# Mutating a nanobody against the RelE/StbE toxin

The starting design is a nanobody (VHH) modelled with its CDR1 and CDR3 loops against two helices and an N-terminal strand of the RelE/StbE replicon stabilization toxin. All structures and binding outcomes here are computer predictions, not measurements, with designs ranked by a model's score for the interface.

Target sequence: MRHSFEVSKSLEKEMEKLQKKNKRRFEALLSKMGEILDNPYHFKPLRHDMKGLRRVHIDKSFVLVFEIVEAENKVIFWDIAHHDDIYK

Starting nanobody: EVQLVESGGGLVQPGGSLTLSCAASGFNFYLFDMAWYRQAPGKKRELVAGISTGGSTKYMDSVKGRFTISRDNAKNSVYLQMNSLRAEDTAVYYCARTLWGPSGRVSFDHWGQGTLVTVSS

Predicted structure:
């Protein structure tokens, strides 16, 4: 089943910054977003996250946060953040 | 709000040409892959052509060499040049914002209302 997607305004702004200043990370982000859309359920939610958010590394340092809205067959890409900022 | 508006469809004889245009607004166009899909009566919507943020293109086999997808990031627009049109190209054509997965499949989240292309002798 194909999933549609949305990108939050916050993530879109971060994508703009990355495209200008860190093309490698920008490309890693796009690649990971596509990988998620090919198989969204491969990436498990964090068991302690009350919002059902899922996290996946796009590289060594940065994590993409997303959510699957099952009723709509949709993935919402919420944010990218440094690994240290997520677990503190 | 993401908006995609297709134009340029019409009636054309076999062997003719058309250029389709898609105007995008409501998002940072240059950050996303784009595609053209089409749907003929009684058939499933199918990918016709895609273009990545970096300018890489892909085409369905039956349109290779006849159709050319392009984008203009300054005008927030995607184009489909269609040459050597055939009756089987008759369909409603849709522009879509998309992302390419590692399998080579193209996922989409938004498309416009479509523009009708009719190829008839």

Numbering runs sequentially along each chain, without an antibody scheme. In CDR1, Asn28 meets target Glu12, Tyr30 rests on target Gln19, Leu31 sits among target Met15, Glu16, Gln19 and Phe26, and Phe32 covers target Val7 and Met15. In CDR3, Leu99 lies against target Phe5, Met33 and Leu37, with Ser107 and Asp109 touching the same patch, while Pro102 and Ser103 reach target Asp38. Each mutant is made from, and compared with, the best nanobody so far, called the incumbent.

1. Phe108Val shrinks a CDR3 residue that grazes target Ser4 and Phe5. Predicted affinity decreases. Valine keeps the same light contact, while binder Pro102 gains target Gly34 and binder Ser107 gains target Phe5, so the contacts do not explain the decline.

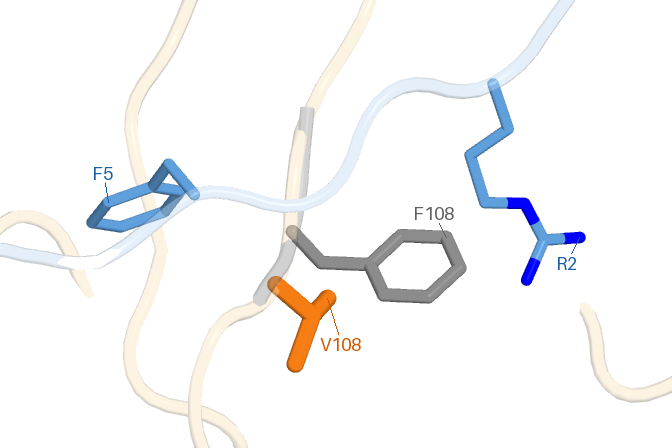
Phe108Val beside target Arg2 and Phe5, with the old side chain gray, the new one orange and target residues blue. Here and below, any dashes link polar atoms that lie close in one sampled model; only those that persist from model to model count as bonds in the text.

2. Leu31Tyr + Ser107Leu enlarges the CDR1 leucine lodged among target Met15, Glu16, Gln19 and Phe26, and the CDR3 serine on target Leu37. The mutant is predicted to bind far worse. It cannot be placed reliably on the target. Crowding is plausible at either site, but the pair does not separate their effects.

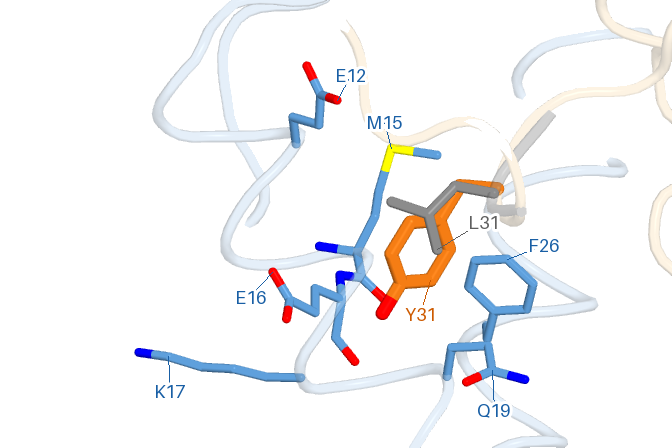
Leu31Tyr laid onto the earlier design's pose, near target Met15, Glu16, Gln19 and Phe26.

3. Gly101Ser adds a small polar side chain where CDR3 skims target Gly34, Glu35 and Asp38. Predicted binding is essentially unchanged, and the incumbent stays. Serine rests against target Gly34 and Asp38 and hydrogen-bonds to the latter, a gain that may only repay the cost of displacing water.

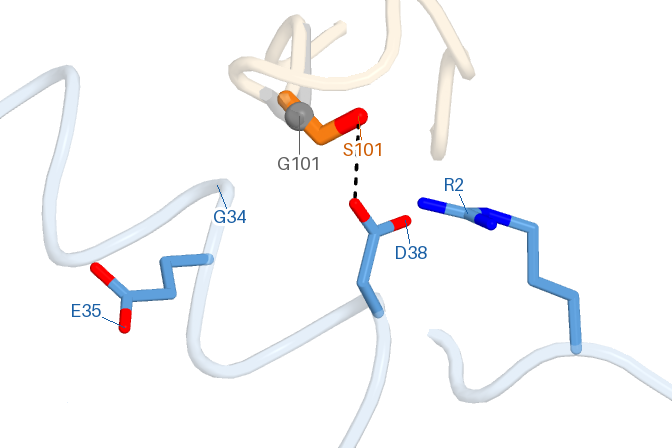
Gly101Ser with target Gly34, Glu35 and Asp38.

4. Asp109Gly removes a CDR3 carboxylate that lies against target Phe5. The modelled interaction gets stronger, and this mutant becomes the incumbent. Glycine only brushes target Ser4 and Phe5, so the benefit probably comes from no longer holding a charge against a nonpolar ring.

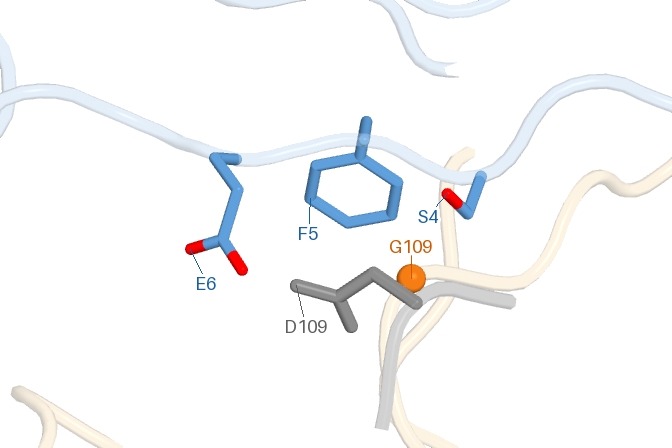
Asp109Gly with target Ser4, Phe5 and Glu6.

5. Leu31Lys + Arg97Met puts a charge at the CDR1 site beside target Met15 and Phe26, and removes one from a CDR3 residue touching target Phe5. Predicted affinity decreases sharply. No dependable binding geometry emerges. Burying lysine among nonpolar groups would be costly, although losing the arginine may also contribute.

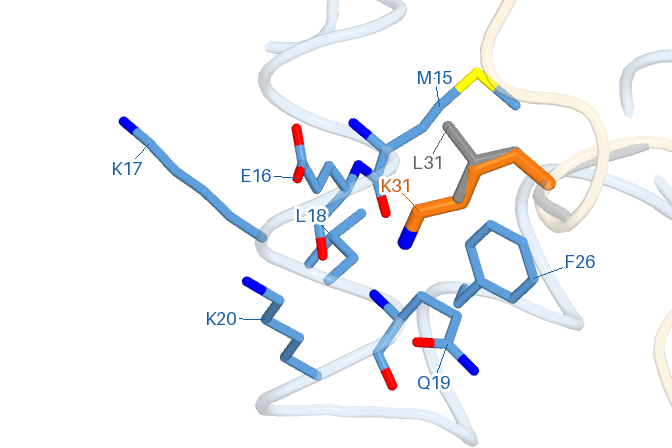
Leu31Lys laid onto the earlier design's pose, near target Met15, Glu16, Gln19 and Phe26.

6. Val106Met + Phe108Tyr alters two lightly engaged CDR3 residues, the first near target Arg2 and the second near target His3, Ser4 and Phe5. The mutant is level with the incumbent by the score and is not kept. Met106 hydrogen-bonds through its backbone to target Arg2, and Tyr108 remains in loose contact, suggesting that neither new side chain adds much.

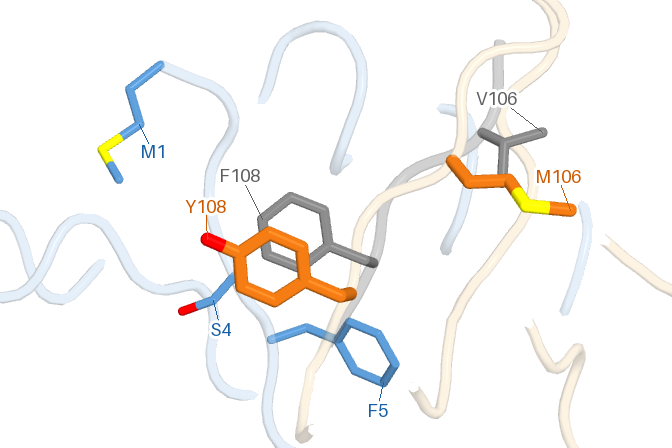
Val106Met + Phe108Tyr with target Met1, Ser4 and Phe5.

7. Leu31Tyr, now alone, replaces the leucine that contacts target Met15, Glu16, Gln19 and Phe26. It is predicted to weaken binding greatly. The nanobody's placement becomes uncertain, so this mutation is damaging even without Ser107Leu. The site probably fits a compact aliphatic group better than a long, rigid ring with a polar tip.

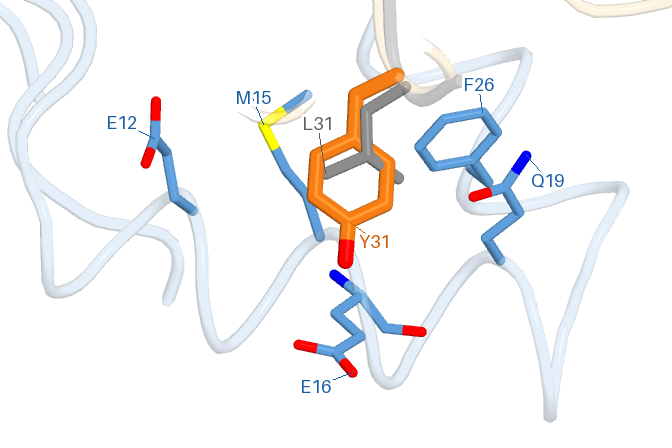
Leu31Tyr with target Glu12, Met15, Glu16, Gln19 and Phe26.

8. Leu99Ile moves the branch point of the CDR3 side chain lying on target Phe5, Met33 and Leu37. Predicted affinity increases, and the mutation joins Gly109 in the incumbent. Isoleucine keeps the same partners, and binder Pro102 now settles against target Gly34. The two isomers are similarly hydrophobic, so a better fit or a steadier loop is the likely cause.

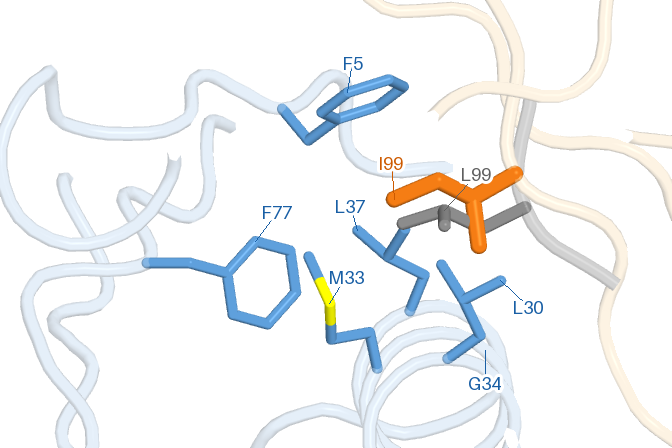
Leu99Ile with target Phe5, Leu30, Met33, Gly34 and Leu37.

9. Leu31Tyr is made in the Ile99 background, where the leucine still sits among target Met15, Glu16, Gln19 and Phe26. The modelled interaction gets much weaker. Again there is no trustworthy pose, which suggests that the improved CDR3 cannot compensate for a poor fit in CDR1.

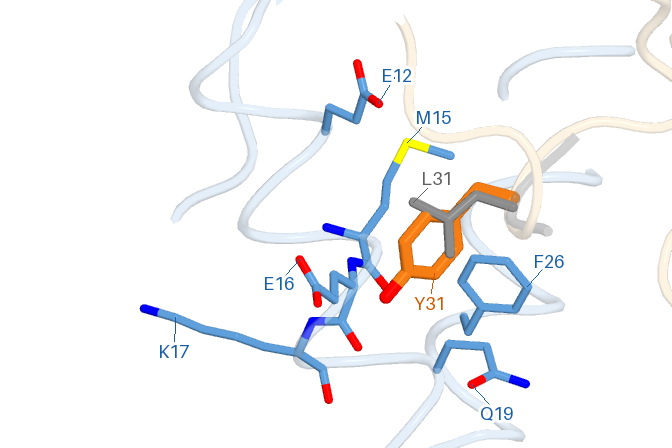
Leu31Tyr laid onto the earlier design's pose, beside target Met15, Glu16, Gln19 and Phe26.

10. Thr98Met lengthens a CDR3 residue in marginal contact with target Phe5. The mutant is predicted to bind worse. Methionine engages that ring no better, although binder Val106 and Ser107 gain hydrogen bonds to target Arg2 and His3, respectively. The contacts leave the loss unexplained; the short, β-branched threonine may help shape the loop.

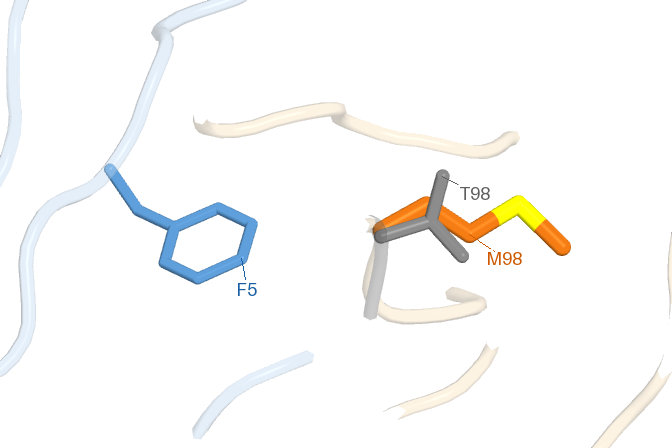
Thr98Met with target Phe5.

11. Asn28Thr + Gly109Ser changes a CDR1 residue that hydrogen-bonds to target Glu16 and, through its backbone, to target Glu12, along with the CDR3 glycine grazing target Phe5. The pair is predicted to strengthen binding and is carried forward. Thr28 gives up the Glu16 bond and holds target Glu12 with both backbone and side chain. Ser109 lies against target Phe5, which loses its contact with binder Arg97 but forms a backbone-to-backbone hydrogen bond with binder Phe108. Binder Ile99 also reaches target Leu30, and the backbone of binder Val106 bonds to target Arg2. Both loops appear better seated, but neither mutation can be credited alone.

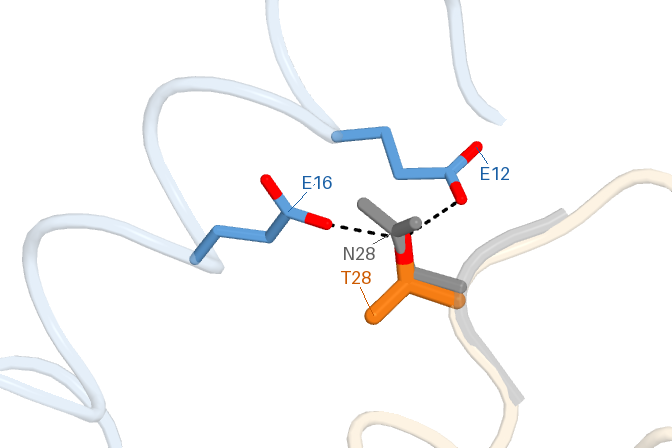
Asn28Thr with target Glu12 and Glu16.

12. Phe108Val now replaces a residue that rests on target Ser4 and pairs with the backbone of target Phe5. Predicted affinity holds about steady, and the incumbent remains. Valine touches both only lightly, while binder Ser107 gains contact with target Phe5. Since the same mutation is unfavorable in mutant 1, the ring's value seems to depend on the surrounding sequence.

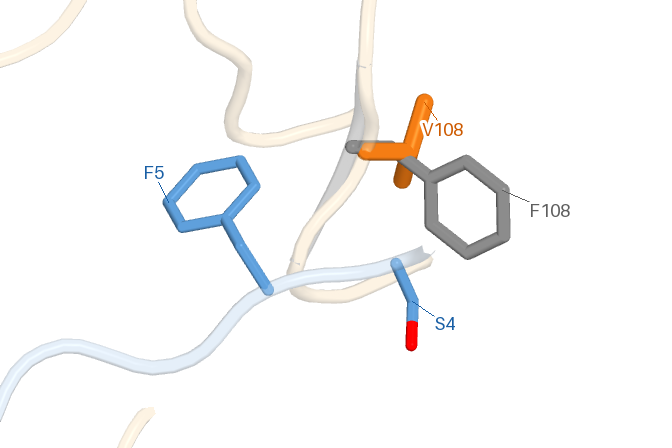
Phe108Val with target Ser4 and Phe5.

13. Thr98Tyr places an aromatic ring at a position that scarcely reaches target Phe5. The mutant is far inferior by the score. Tyrosine makes no closer contact, and binder Ile99 loses target Leu30, although binder Pro102 gains target Asp38 and binder Ser107 bonds to the backbone of target His3. Taken with Thr98Met, this suggests that bulk here disturbs the loop.

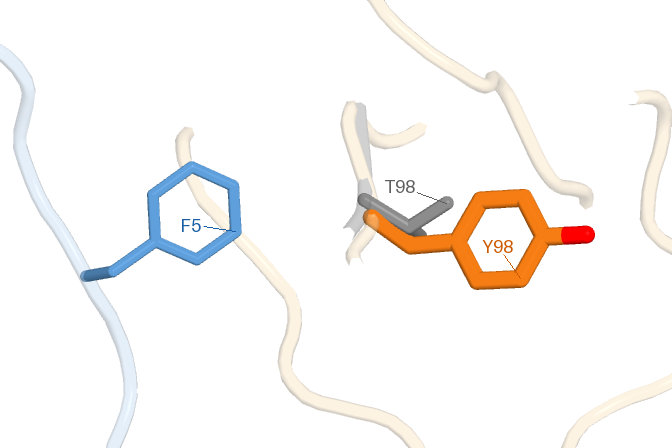
Thr98Tyr with target Phe5.

14. Ser107Leu replaces a serine that hydrogen-bonds to target Arg2 and touches target Leu37. Predicted affinity decreases steeply. Leucine contacts both but cannot make the side-chain bond. Binder Ser103, Val106 and Phe108 also lose their backbone bonds to target Asp38, Arg2 and Phe5, respectively, as though the larger side chain levers CDR3 out of place.

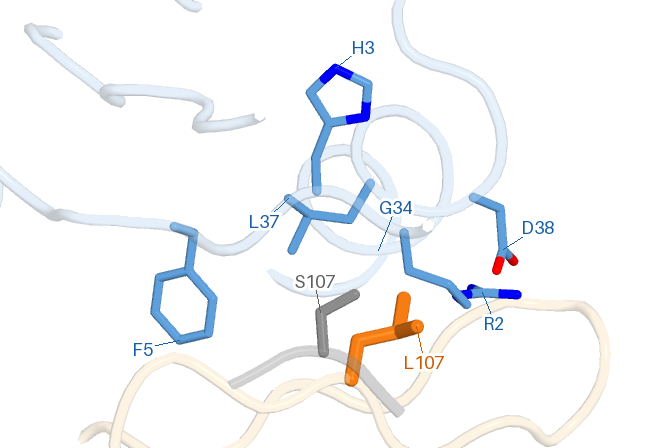
Ser107Leu with target Arg2, Phe5, Leu37 and Asp38.

15. Tyr30Phe + Asp33Gly removes the hydroxyl from a CDR1 ring on target Gln19, and the side chain from a CDR1 residue just touching target Leu30. The modelled interaction gets weaker. Phe30 contacts target Glu16 as well as Gln19, and Gly33 has no lasting partner. Binder Arg105 gains a salt bridge to target Asp38, but binder Ser103 loses its backbone bond there and binder Ile99 leaves target Leu30. These CDR3 shifts may account for the decline, and either mutation could cause them.

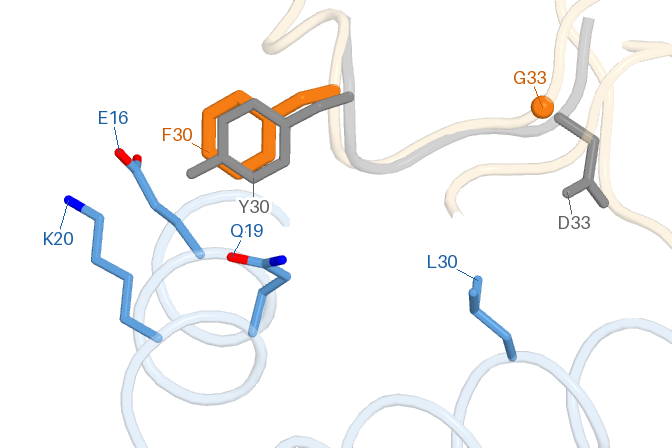
Tyr30Phe + Asp33Gly with target Glu16, Gln19, Lys20 and Leu30.

16. Phe27Asp + Ser109Val changes a CDR1 ring that brushes target Glu12 and the CDR3 serine against target Phe5. The mutant is predicted to bind much worse. Asp27 makes no stable target contact, while Val109 stays on target Phe5, joined by binder Arg97. Binder Thr28 loses its hydrogen bonds to target Glu12, and binder Ser103 its backbone bond to target Asp38. Phe27 may brace CDR1 from within, but the valine could share the blame.

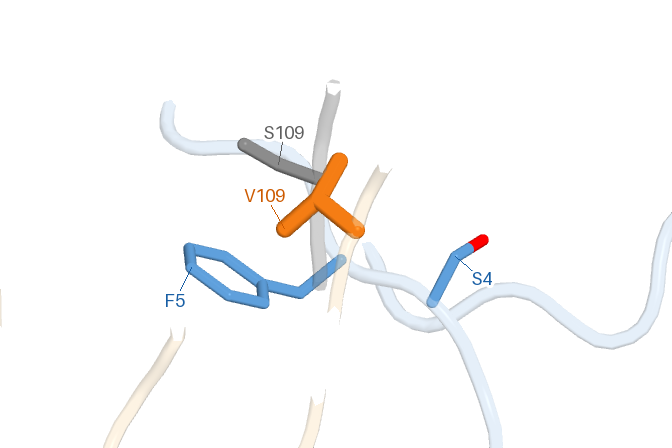
Ser109Val with target Ser4 and Phe5.

17. Ser109Arg substitutes a long, positive side chain for the serine on target Phe5. It is predicted to weaken binding substantially. Arginine hardly meets the ring, and although binder Arg97 regains contact there, binder Phe108 loses its backbone pairing with the strand. Together with Asp109Gly, this suggests that the position suits small, uncharged residues.

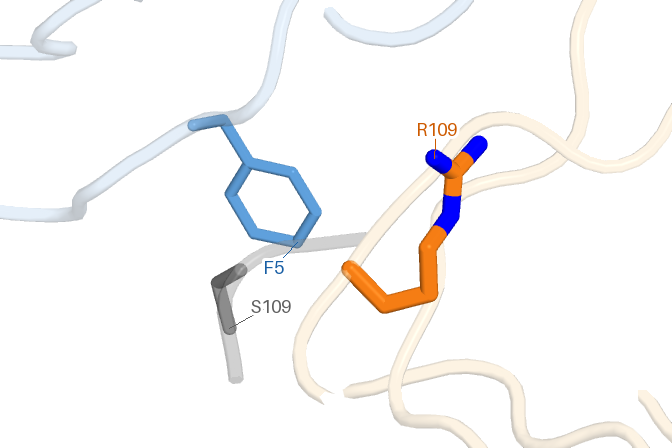
Ser109Arg with target Phe5.

18. Arg105Tyr removes a CDR3 positive charge lying against the similarly charged target Arg2. Predicted binding is about the same, so the incumbent stands. Tyrosine keeps that contact, it and binder Ser107 bond to the backbone of target His3, and binder Pro102 gains target Asp38. However, binder Val106 and Ser107 lose their bonds to target Arg2, which may cancel these gains and any relief from repulsion.

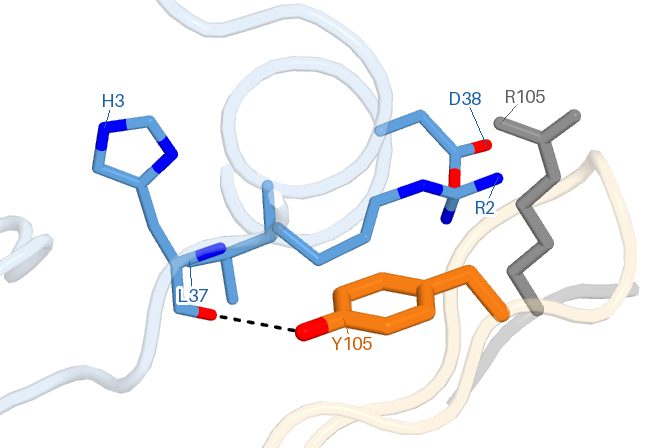
Arg105Tyr with target Arg2, His3, Leu37 and Asp38.

The best design overall is mutant 11, which differs from the start by Asn28Thr + Leu99Ile + Asp109Ser. It is predicted to bind far better than the starting nanobody, and its interface is modelled with confidence.

Final nanobody: EVQLVESGGGLVQPGGSLTLSCAASGFTFYLFDMAWYRQAPGKKRELVAGISTGGSTKYMDSVKGRFTISRDNAKNSVYLQMNSLRAEDTAVYYCARTIWGPSGRVSFSHWGQGTLVTVSS

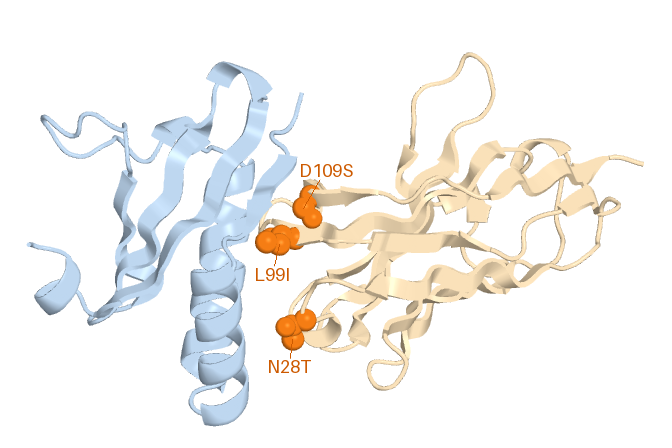
The whole final complex, with the target pale blue, the nanobody pale orange and the side chains that differ from the start as orange spheres.

Against this target, the predictions favor two hydrophobic anchors. In CDR1, Leu31 fits beside target Met15 and Phe26, with Phe32 covering target Phe5, Val7 and Met15. In CDR3, position 99 lies on target Phe5, Leu30, Met33 and Leu37, and isoleucine is preferred to leucine. Around these anchors, the favored design uses small polar residues: Thr28 at target Glu12, Ser103 at target Asp38, Ser107 at target Arg2 and Ser109 beside target Phe5. Backbone hydrogen bonds also link binder Gly26, Val106 and Phe108 to target Lys9, Arg2 and Phe5, respectively.

The predictions leave some freedom at binder positions 101, 105 and 106, and at 108 in some backgrounds. They disfavor tyrosine at 31, bulk at 98 or 107, and a charge of either sign at 109. Lysine at 31 and aspartate at 27 are also suspect, though each is tested only alongside another mutation. Overall, they favor compact side chains that appear to keep both loops seated over larger ones that merely offer more surface.